# Design review: a minibinder against a Phenylobacterium PEP-CTERM protein

The binder covered a face of β-strands rich in serine, threonine and other small residues, bordered by loops bearing hydrophobic and acidic side chains. This surface belonged to a PEP-CTERM protein-sorting domain-containing protein from an unclassified Phenylobacterium. The 92-residue starting design met it mainly through its first strand and second helix.

Target sequence: MSAAAALSLAAAAGGASAATFVEPWTTTPVGGISVAFGNDGLGIPGAETIPGETTSTHVYDDATGAFTNTFSFELPDGIVGFTLSSIGFLANSSLTVSSFTFNGVDLAFTNTPTGDGGNTVLGSDGPLPVVAGGPQVLTITGFGGSEAVYAGTATFAAGVVPEPGAWALMIMGFGGTGALLRRRRSALALA

Starting binder: GRRKRITVQVAFPAPGDDGDDLEVREFDFEVDDDDDDELYRKLLKIIEEMEERLKNVSPNGPNYYLFLSNLKNLQKAARALRRRIRRRRRRR

The two are predicted to dock like this:
């Protein structure tokens, strides 16, 4: 039984909100599945949904710039990794992240101020366990201008994948980015 | 309009790499404060370079999904800027 076949069955079994598994989760070359998530601007009404998520919420306070986005989706038993990116040029198109969590577990990220009030976010963490039987919850909080956007990926494998060593190496790369960002921060002397 | 200096840093795949190494690219440019079209064109060039670099990155490499997130965010930022441009033209 391939991991792709198991994931297809899990998506069908997830039933009520099957969009989480059927679209747009796609297979990776090493036997897992991946999906992109993000928003289209913090100030745009009707927060953007992550393709393949069952529900999302978006809270944004125009006066303070405070936001919370929560994505709720279903997965079978397995492991997952996450990435996050926001490259903001200007204060009203840029955001900072205060919290990045999966099922209450803190995920690694950095904020790096850029010129003219902007900020760059890079996040990467995994592998994290997934236990089936309830919604999996990804939460992002922070502050940002009304035009600020972010994007990220979730990458998941259920059961035995065809290339377990290659998959493990890929997933462990999520953690290595934090070390690189620390070195880069000490080398950044932005005027 | 006033001229603003904008500096952004984007993690890119290193040249000639199969996806194992990061290169931090710094984009430092000066635009008029109200010239969103110039900023948009510069952003599209960054996106084109990222797309070109990603052609040589292994999808099972340690940083592939980070690079993919960067590309998707740049694309979303470009779309947001394009919407801002359209709003400003309608209000004029």
């Amino acid at each position: 039984m391939s991991a792709a076949a198991a994931l297809s069955l899990a998506a069908a079994a997830g039933g009520a909100s099957a969009a989480t598994f059927v679209e747009p989760w796609t297979t990776t070359p090493v036997g897992g599945i991946s999906v992109a998530f993000g928003n289209d601007g913090l100030g745009i009404p009707g927060a953007e949904t992550i393709p393949g998520e069952t529900t999302s919420t978006h809270v944004y306070d125009d006066a303070t710039g405070a936001f919370t986005n929560t994505f709720s989706f279903e997965l079978p038993d397995g492991i997952v990794g996450f990435t996050l990116s926001s490259i903001g040029f200007l204060a009203n198109s840029s955001l900072t992240v205060s919290s990045f969590t999966f099922n209450g577990v803190d995920l690694a990220f950095t904020n790096t101020p850029t010129g003219d009030g902007g900020n760059t976010v890079l996040g990467s963490d995994g592998p994290l366990p997934v236990v089936a039987g309830g919604p999996q919850v990804l939460t992002i909080t922070g502050f940002g201008g009304s035009e600020a956007v972010y994007a990220g990926t979730a990458t998941f494998a259920a059961g035995v994948v065809p290339e377990p060593g290659a998959w493990a190496l890929m997933i462990m790369g999520f953690g290595g980015t934090g070390a690189l960002l620390r070195r880069r921060r000490s080398a950044l002397a932005l005027a | 309009g006033r001229r603003k200096r904008i500096t952004v840093q984007v993690a890119f795949p290193a040249p000639g790499d199969d996806g194992d190494d990061l290169e931090v690219r710094e984009f430092d440019f000066e635009v008029d404060d109200d010239d969103d079209d110039e900023l948009y064109r510069k952003l599209l060039k960054i996106i084109e370079e990222m797309e070109e670099r990603l052609k040589n990155v292994s999808p099972n490499g340690p940083n592939y999904y980070l690079f993919l997130s960067n590309l998707k965010n740049l694309q979303k930022a470009a779309r947001a800027l394009r919407r801002r441009i359209r709003r400003r033209r309608r209000r004029r």

Every structure, and every gain, loss or tie described here, was computed rather than measured. Each trial made substitutions in the running best, which at first was the starting design.

## Trial 1: I6L, G61N, L66Y and K76Y

Binder I6, in the first strand, lay against target F89 and L90, while G61 and L66 only brushed the surface. K76, in the second helix, formed a salt bridge with target D40 and a hydrogen bond to the N39 backbone. The predicted call on these substitutions: far worse.

The binder shifted, and Y76 kept only target V149. Losing the lysine's charge may have hurt, though the four effects could not be separated.

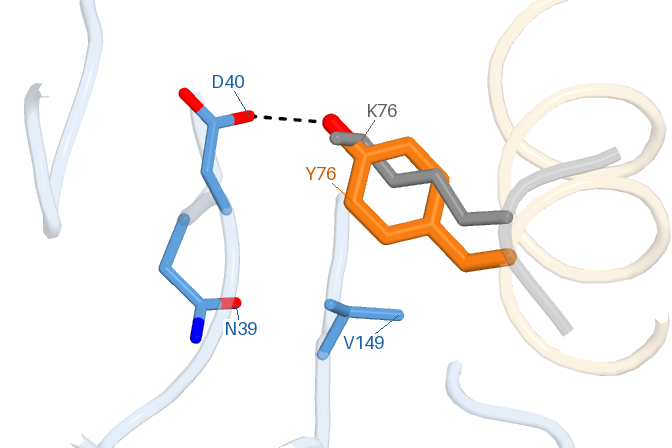
K76Y, with the old binder laid onto the new pose, showing the old side chain in gray, the new in orange and target N39, D40 and V149 in blue. Dashes in these pictures mark polar contacts in a single prediction; the discussion ignores those that don't recur across predictions.

## Trial 2: K76A

K76A shortened the same lysine, which also ran along target G38, V149 and A151. In terms of predicted binding, it made the binder far inferior to the running best.

Alanine reached only target V149, and the pose moved. In this design, the lysine's polar links probably helped hold the helix in place.

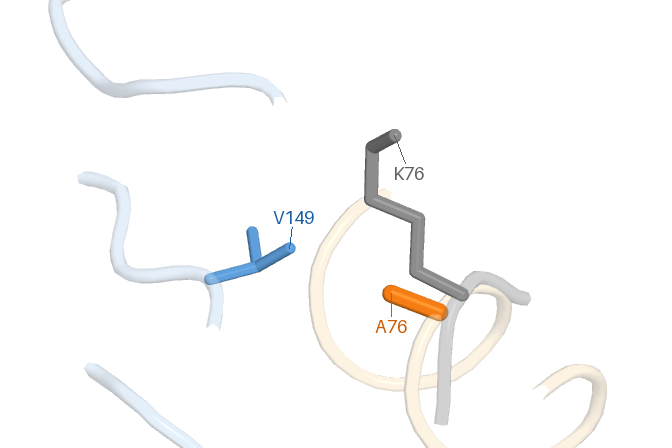
K76A beside target V149, with the old binder laid onto the new pose.

## Trial 3: S69P

S69, in the binder's second helix, hydrogen-bonded to target T83 and the T153 backbone. S69P yielded a binder expected to grip far less firmly than the running best.

Proline rested on target A151, G152 and T153 in a shifted pose. Lacking both a hydroxyl and a backbone NH, it presumably sacrificed those bonds while straining the helix.

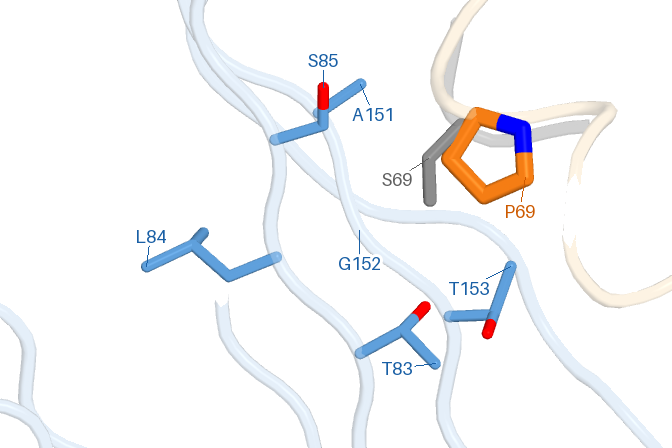
S69P among target T83, A151, G152 and T153.

## Trial 4: Y65N, S69N, K76Y and A80R

All four sites lay in the second helix. Binder Y65 contacted target S34, T153, M170 and F174, S69 and K76 made their polar links, and A80 grazed target E147 and V149. Computed affinity after the substitutions stood far below that of the running best.

No reliable binding arrangement emerged, so contacts could not explain the loss.

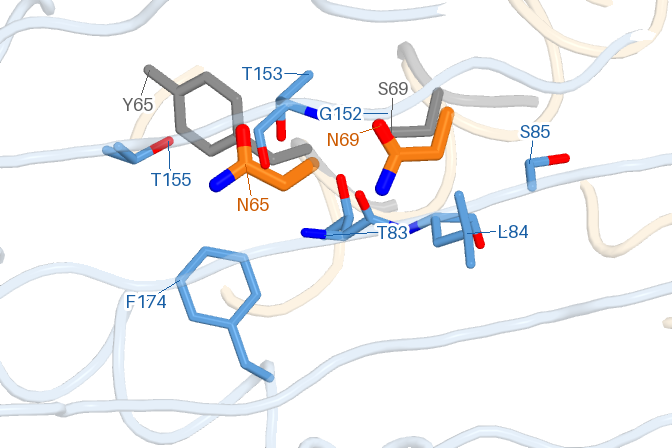
Y65N and S69N near target T83, T153 and F174, with the variant laid onto the earlier pose.

## Trial 5: Y65L, L68K, K72M and K76E

Along with Y65 and K76, this trial replaced their helix neighbors L68, which skimmed target T153, and K72, which leaned on target A36. The variant's modelled grip was far looser than before.

The binder shifted, leaving K68 and M72 without lasting partners. Glutamate at 76 could not pair with the similarly charged target D40, one plausible cause among several.

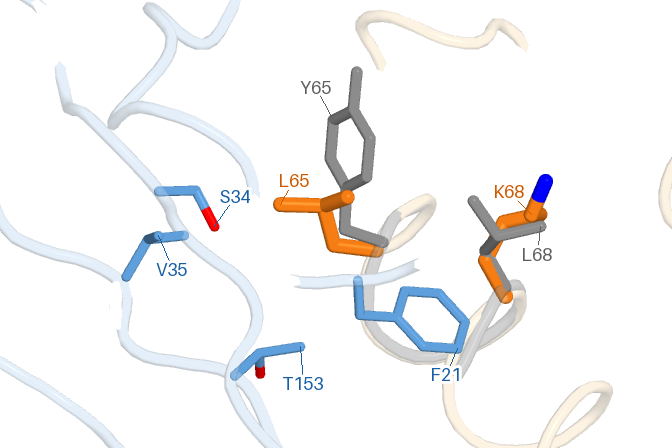
Y65L and L68K near target S34, V35 and T153, with the old binder laid onto the new pose.

## Trial 6: L43N, Y65K, L66K and L74F

Binder L43, in the first helix, touched target F89. In the second, L74 touched target I87, while Y65 and, lightly, L66 met the surface around target T83. The predicted interface: likely far worse than that of the running best.

The variant could not be placed with confidence. Making three hydrophobic side chains polar may have harmed the interface, the fold or both.

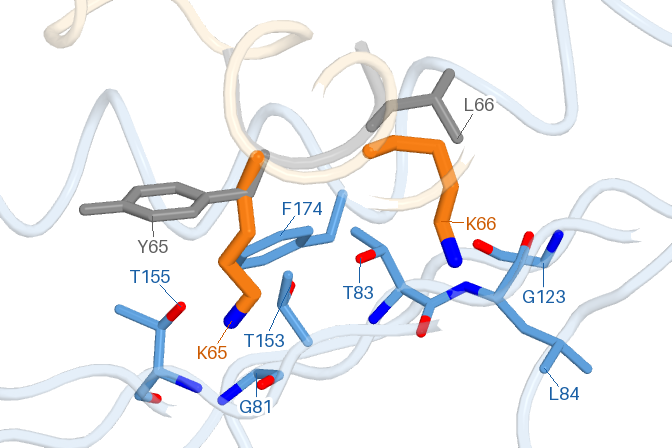
Y65K and L66K near target T83, T153 and F174, with the variant laid onto the earlier pose.

## Trial 7: P62I

P62, in the loop before the binder's second helix, sat against target G173. The computed call on P62I: worse.

Isoleucine additionally reached target F174, but binder Y65 lost target T153 and M170. Proline's rigidity may have helped position that tyrosine.

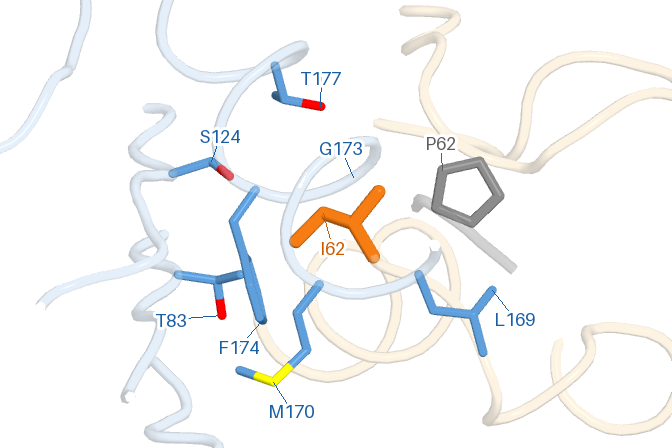
P62I beside target M170, G173 and F174.

## Trial 8: Q9Y, L43I, N70Y and R87K

Binder Q9, in the first strand, grazed target T112 and T120, and L43 met target F89. In the second helix, N70 hydrogen-bonded to target S85 and R87 paired with target E147. For binding, the substitutions were predicted to leave the design far inferior to the running best.

The pose shifted. Y70 lay on target S85 and L122 without the hydrogen bond, and K87 lost the salt bridge despite keeping its charge. The added aromatic contacts apparently did not compensate.

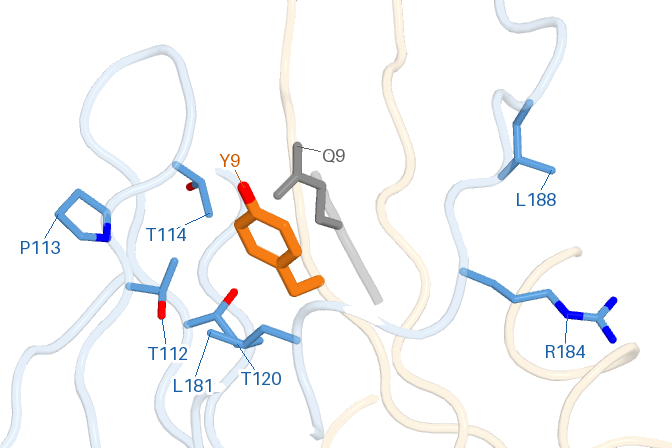
Q9Y near target T112, T114 and T120.

## Trial 9: R84N

R84, late in the binder's second helix, also formed a salt bridge with target E147. Predicted affinity after R84N fell far below that of the running best.

The shorter, neutral asparagine found no steady partner, and the binder moved, losing contacts as far away as its N63. This suggested that the charge pair steadied the whole helix.

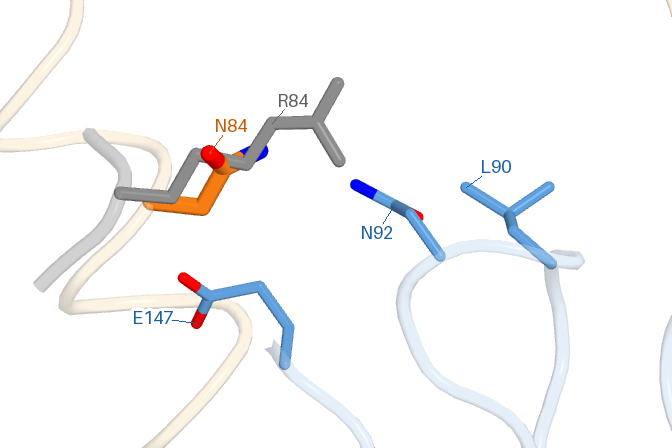
R84N near target L90, N92 and E147.

## Trial 10: L74F

L74F, now tried alone, enlarged a helix side chain that touched target I87. The variant's expected grip was looser than before.

Phenylalanine still met target I87, while binder I6 lost target L90. The ring may have fitted less comfortably, but the contacts gave no clear explanation.

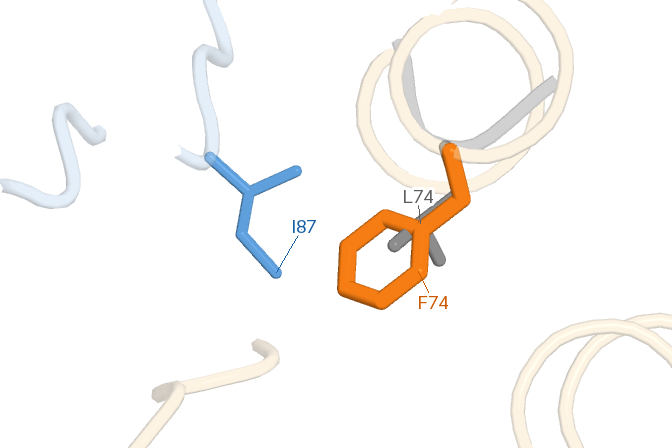
L74F beside target I87.

## Trial 11: I6V, N60D, P62E and K72E

Binder I6 lay on target F89 and L90, while loop residues N60 and P62 and helix residue K72 met target V30, G173 and A36, respectively. The modelled interface: likely far worse than that of the running best.

E62 and E72 made only glancing contact, and the shifted pose brought binder D33 close to target D116. Extra negative charge may have suited this acid-bordered site poorly, though no substitution was isolated.

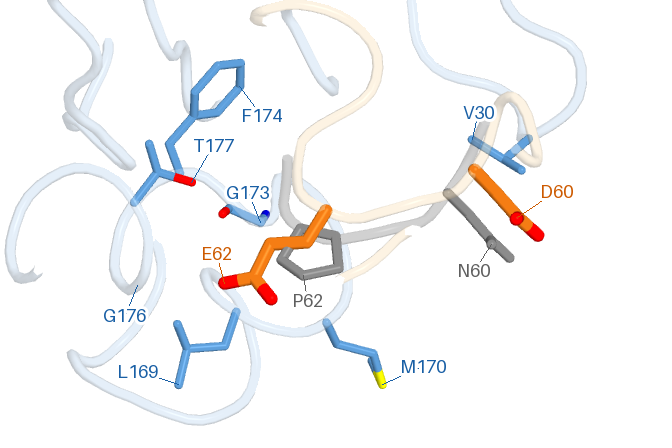
P62E and N60D near target V30, G173 and F174.

## Trial 12: K4R

K4, early in the binder's first strand, had no lasting contact with the target. The predicted call on K4R: worse.

Arginine gained a salt bridge with target D116, while binder I6 lost target L90. These contacts did not account for the decline; a new charge pair was no guarantee of improvement.

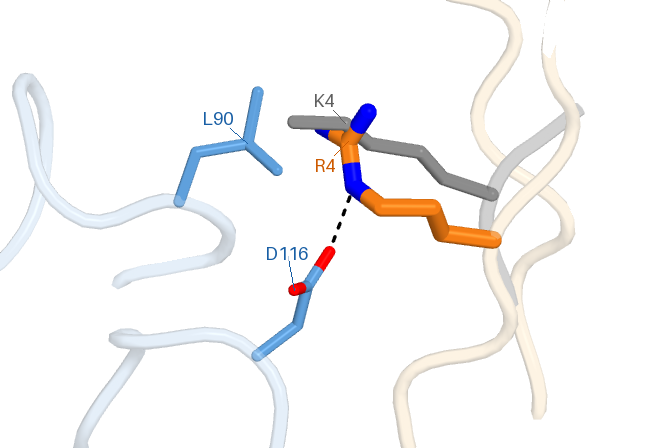
K4R near target L90 and D116.

## Trial 13: Y65L

Y65L on its own removed the ring that lay among target S34, T153, M170 and F174. In terms of modelled binding, it made the binder far inferior to the running best.

The binder took a different pose, with leucine touching only target V35. Hydrophobicity alone seemed insufficient here, and the tyrosine's breadth probably helped seat the helix.

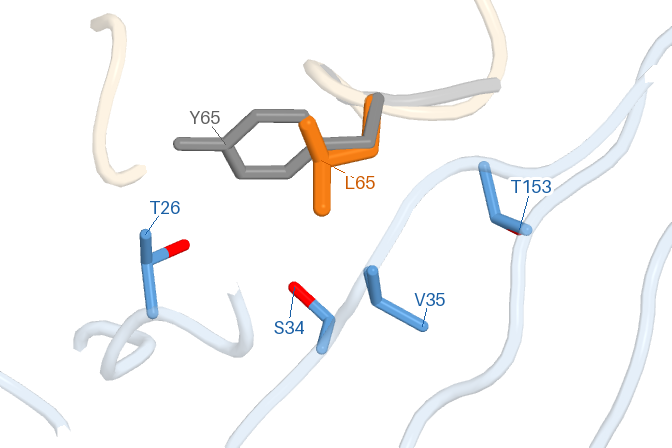
Y65L near target S34, V35 and T153, with the old binder laid onto the new pose.

## Trial 14: N73A

N73, midway along the binder's second helix, pressed against target S85 and S86 without a hydrogen bond. N73A yielded a binder predicted to grip more firmly, and it became the running best.

Alanine contacted target S85 and I87. Binder N70 gained a backbone hydrogen bond with target S85, and Q9 settled onto target T112 and T120, although contacts with target L90 and M170 lapsed. A small, helix-favoring residue probably allowed a closer fit and avoided burying an unpaired amide.

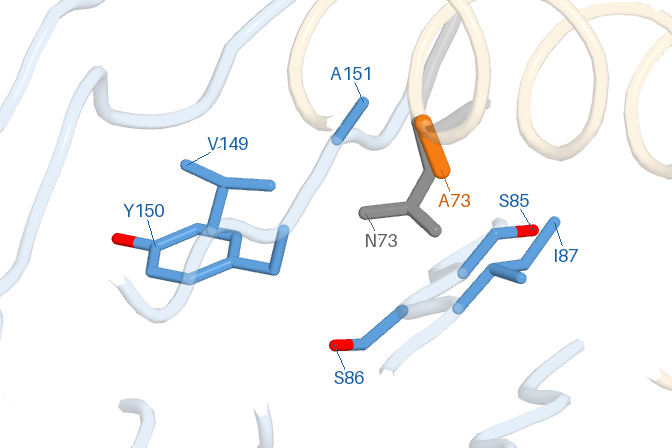
N73A beside target S85, S86 and I87.

## Trial 15: V24N, L66Q, S69L and N70S

In the N73A design, second-strand V24 brushed target L122 and R184, and L66 touched target T83. S69 and N70 hydrogen-bonded to target T83 and S85, respectively. Computed affinity after these substitutions stood far below that of the running best.

The binder sat differently, with Q66 on target A36 and S70 disengaged. Leucine's bulk at 69 and the lost hydrogen bonds were plausible contributors.

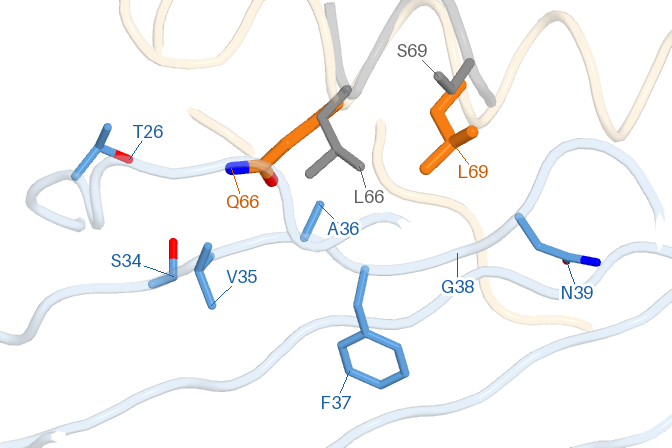
L66Q and S69L near target A36, F37 and G38, with the old binder laid onto the new pose.

## Trial 16: K76A

K76A was repeated with A73 in place, where the lysine paired with target D40 and lay along V149, Y150 and A151. The variant's predicted grip was about as tight as before, and the substitution was not carried forward.

Alanine again kept only target V149, but binder R79 took up a salt bridge with target D40. That replacement, perhaps aided by the fit around A73, could explain the contrast with trial 2.

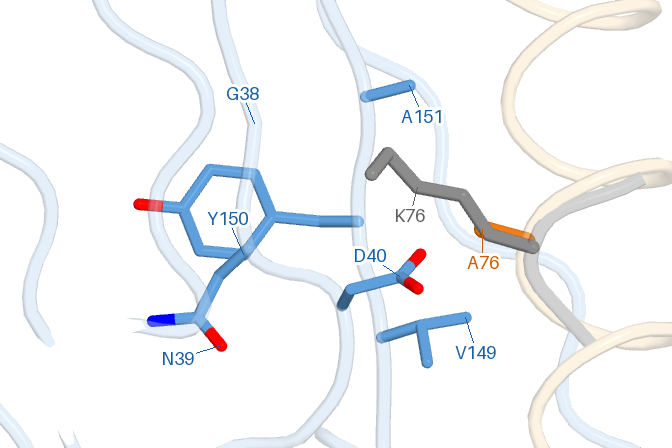
K76A near target D40, V149, Y150 and A151.

## Trial 17: Q9L, V24E, K72Y and A80V

Binder Q9 rested on target T112 and T120, and K72 on target A36. V24 only skimmed target L122 and R184, as A80 did target E147 and V149. The computed interface: likely better than that of the running best. All four substitutions were carried forward.

L9 added target T114 and a backbone hydrogen bond with T120. E24 lay against target R184, Y72 stayed on target A36, and V80 engaged target E147 and V149. A few contacts lapsed elsewhere, including that of Y65 with target F174. Fuller nonpolar packing and an acid near an arginine may have helped, but no single substitution could be credited.

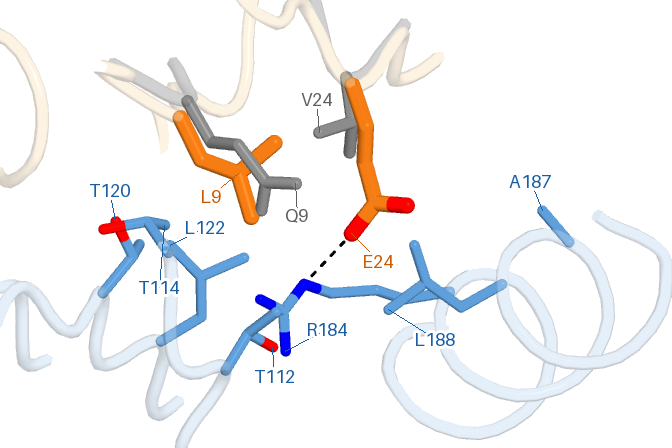
Q9L and V24E near target T112, T114, T120 and R184.

## Trial 18: E24I, S69T, N70A and Q75R

Binder E24 touched target R184, S69 and N70 both hydrogen-bonded to target S85, and Q75 in the same helix had no stable partner. For predicted binding, the variant was inferior to the running best and was not kept.

The pose shifted, I24 left target R184, and R75 remained free. T69 bonded to target T83, but neither it nor A70 bonded to target S85. That loss may have outweighed the threonine's extra packing.

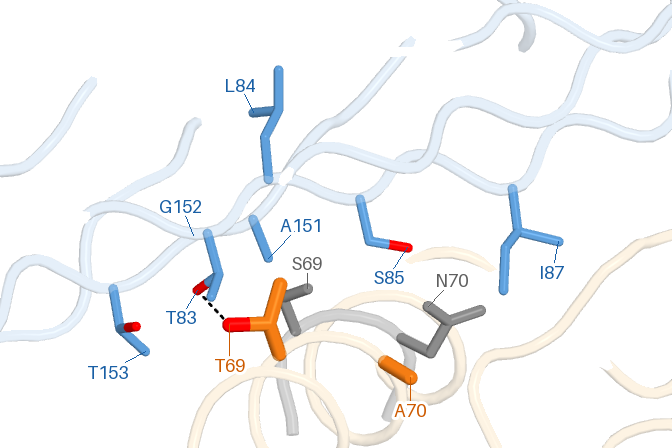
S69T and N70A near target T83, S85, I87 and G152.

## The design with Q9L, V24E, K72Y, N73A and A80V

The best design came from trial 17. It was predicted to bind far better than the start, and its interface was modelled with confidence.

Final binder: GRRKRITVLVAFPAPGDDGDDLEEREFDFEVDDDDDDELYRKLLKIIEEMEERLKNVSPNGPNYYLFLSNLYALQKAARVLRRRIRRRRRRR

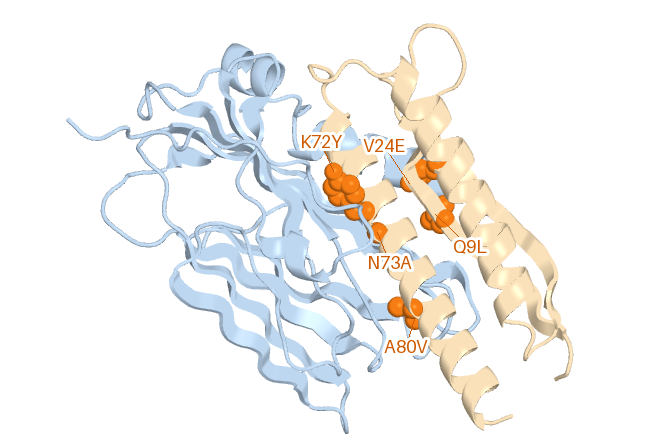
The whole final complex, with the target pale blue, the binder pale orange and side chains that differ from the start as orange spheres.

## What this target wants from a binder

The predictions favored a helix lying close against the target's strands. Its core was a broad aromatic at binder position 65, serine at 69 and asparagine at 70 bonding to target S85, and alanine at 73 and leucine at 74 against target I87. Single substitutions supported all of these except position 70.

Farther along, they favored positive side chains facing the target's acids: arginine at 84 for target E147, accompanied by R87, and a partner for target D40, either K76 or, in the N73A design, apparently R79. Binder I6, V8, L39, L43 and L81 gave target F89 a hydrophobic cover. Binder L9, E24, Y72 and V80 were favored as a set.

The predictions argued against proline at 69, leucine at 65, phenylalanine at 74, isoleucine at 62, arginine at 4 and asparagine at 84. Combinations that removed the central hydrogen bonds or added several acids also fared poorly. New contacts rarely paid off when they came with a displaced pose.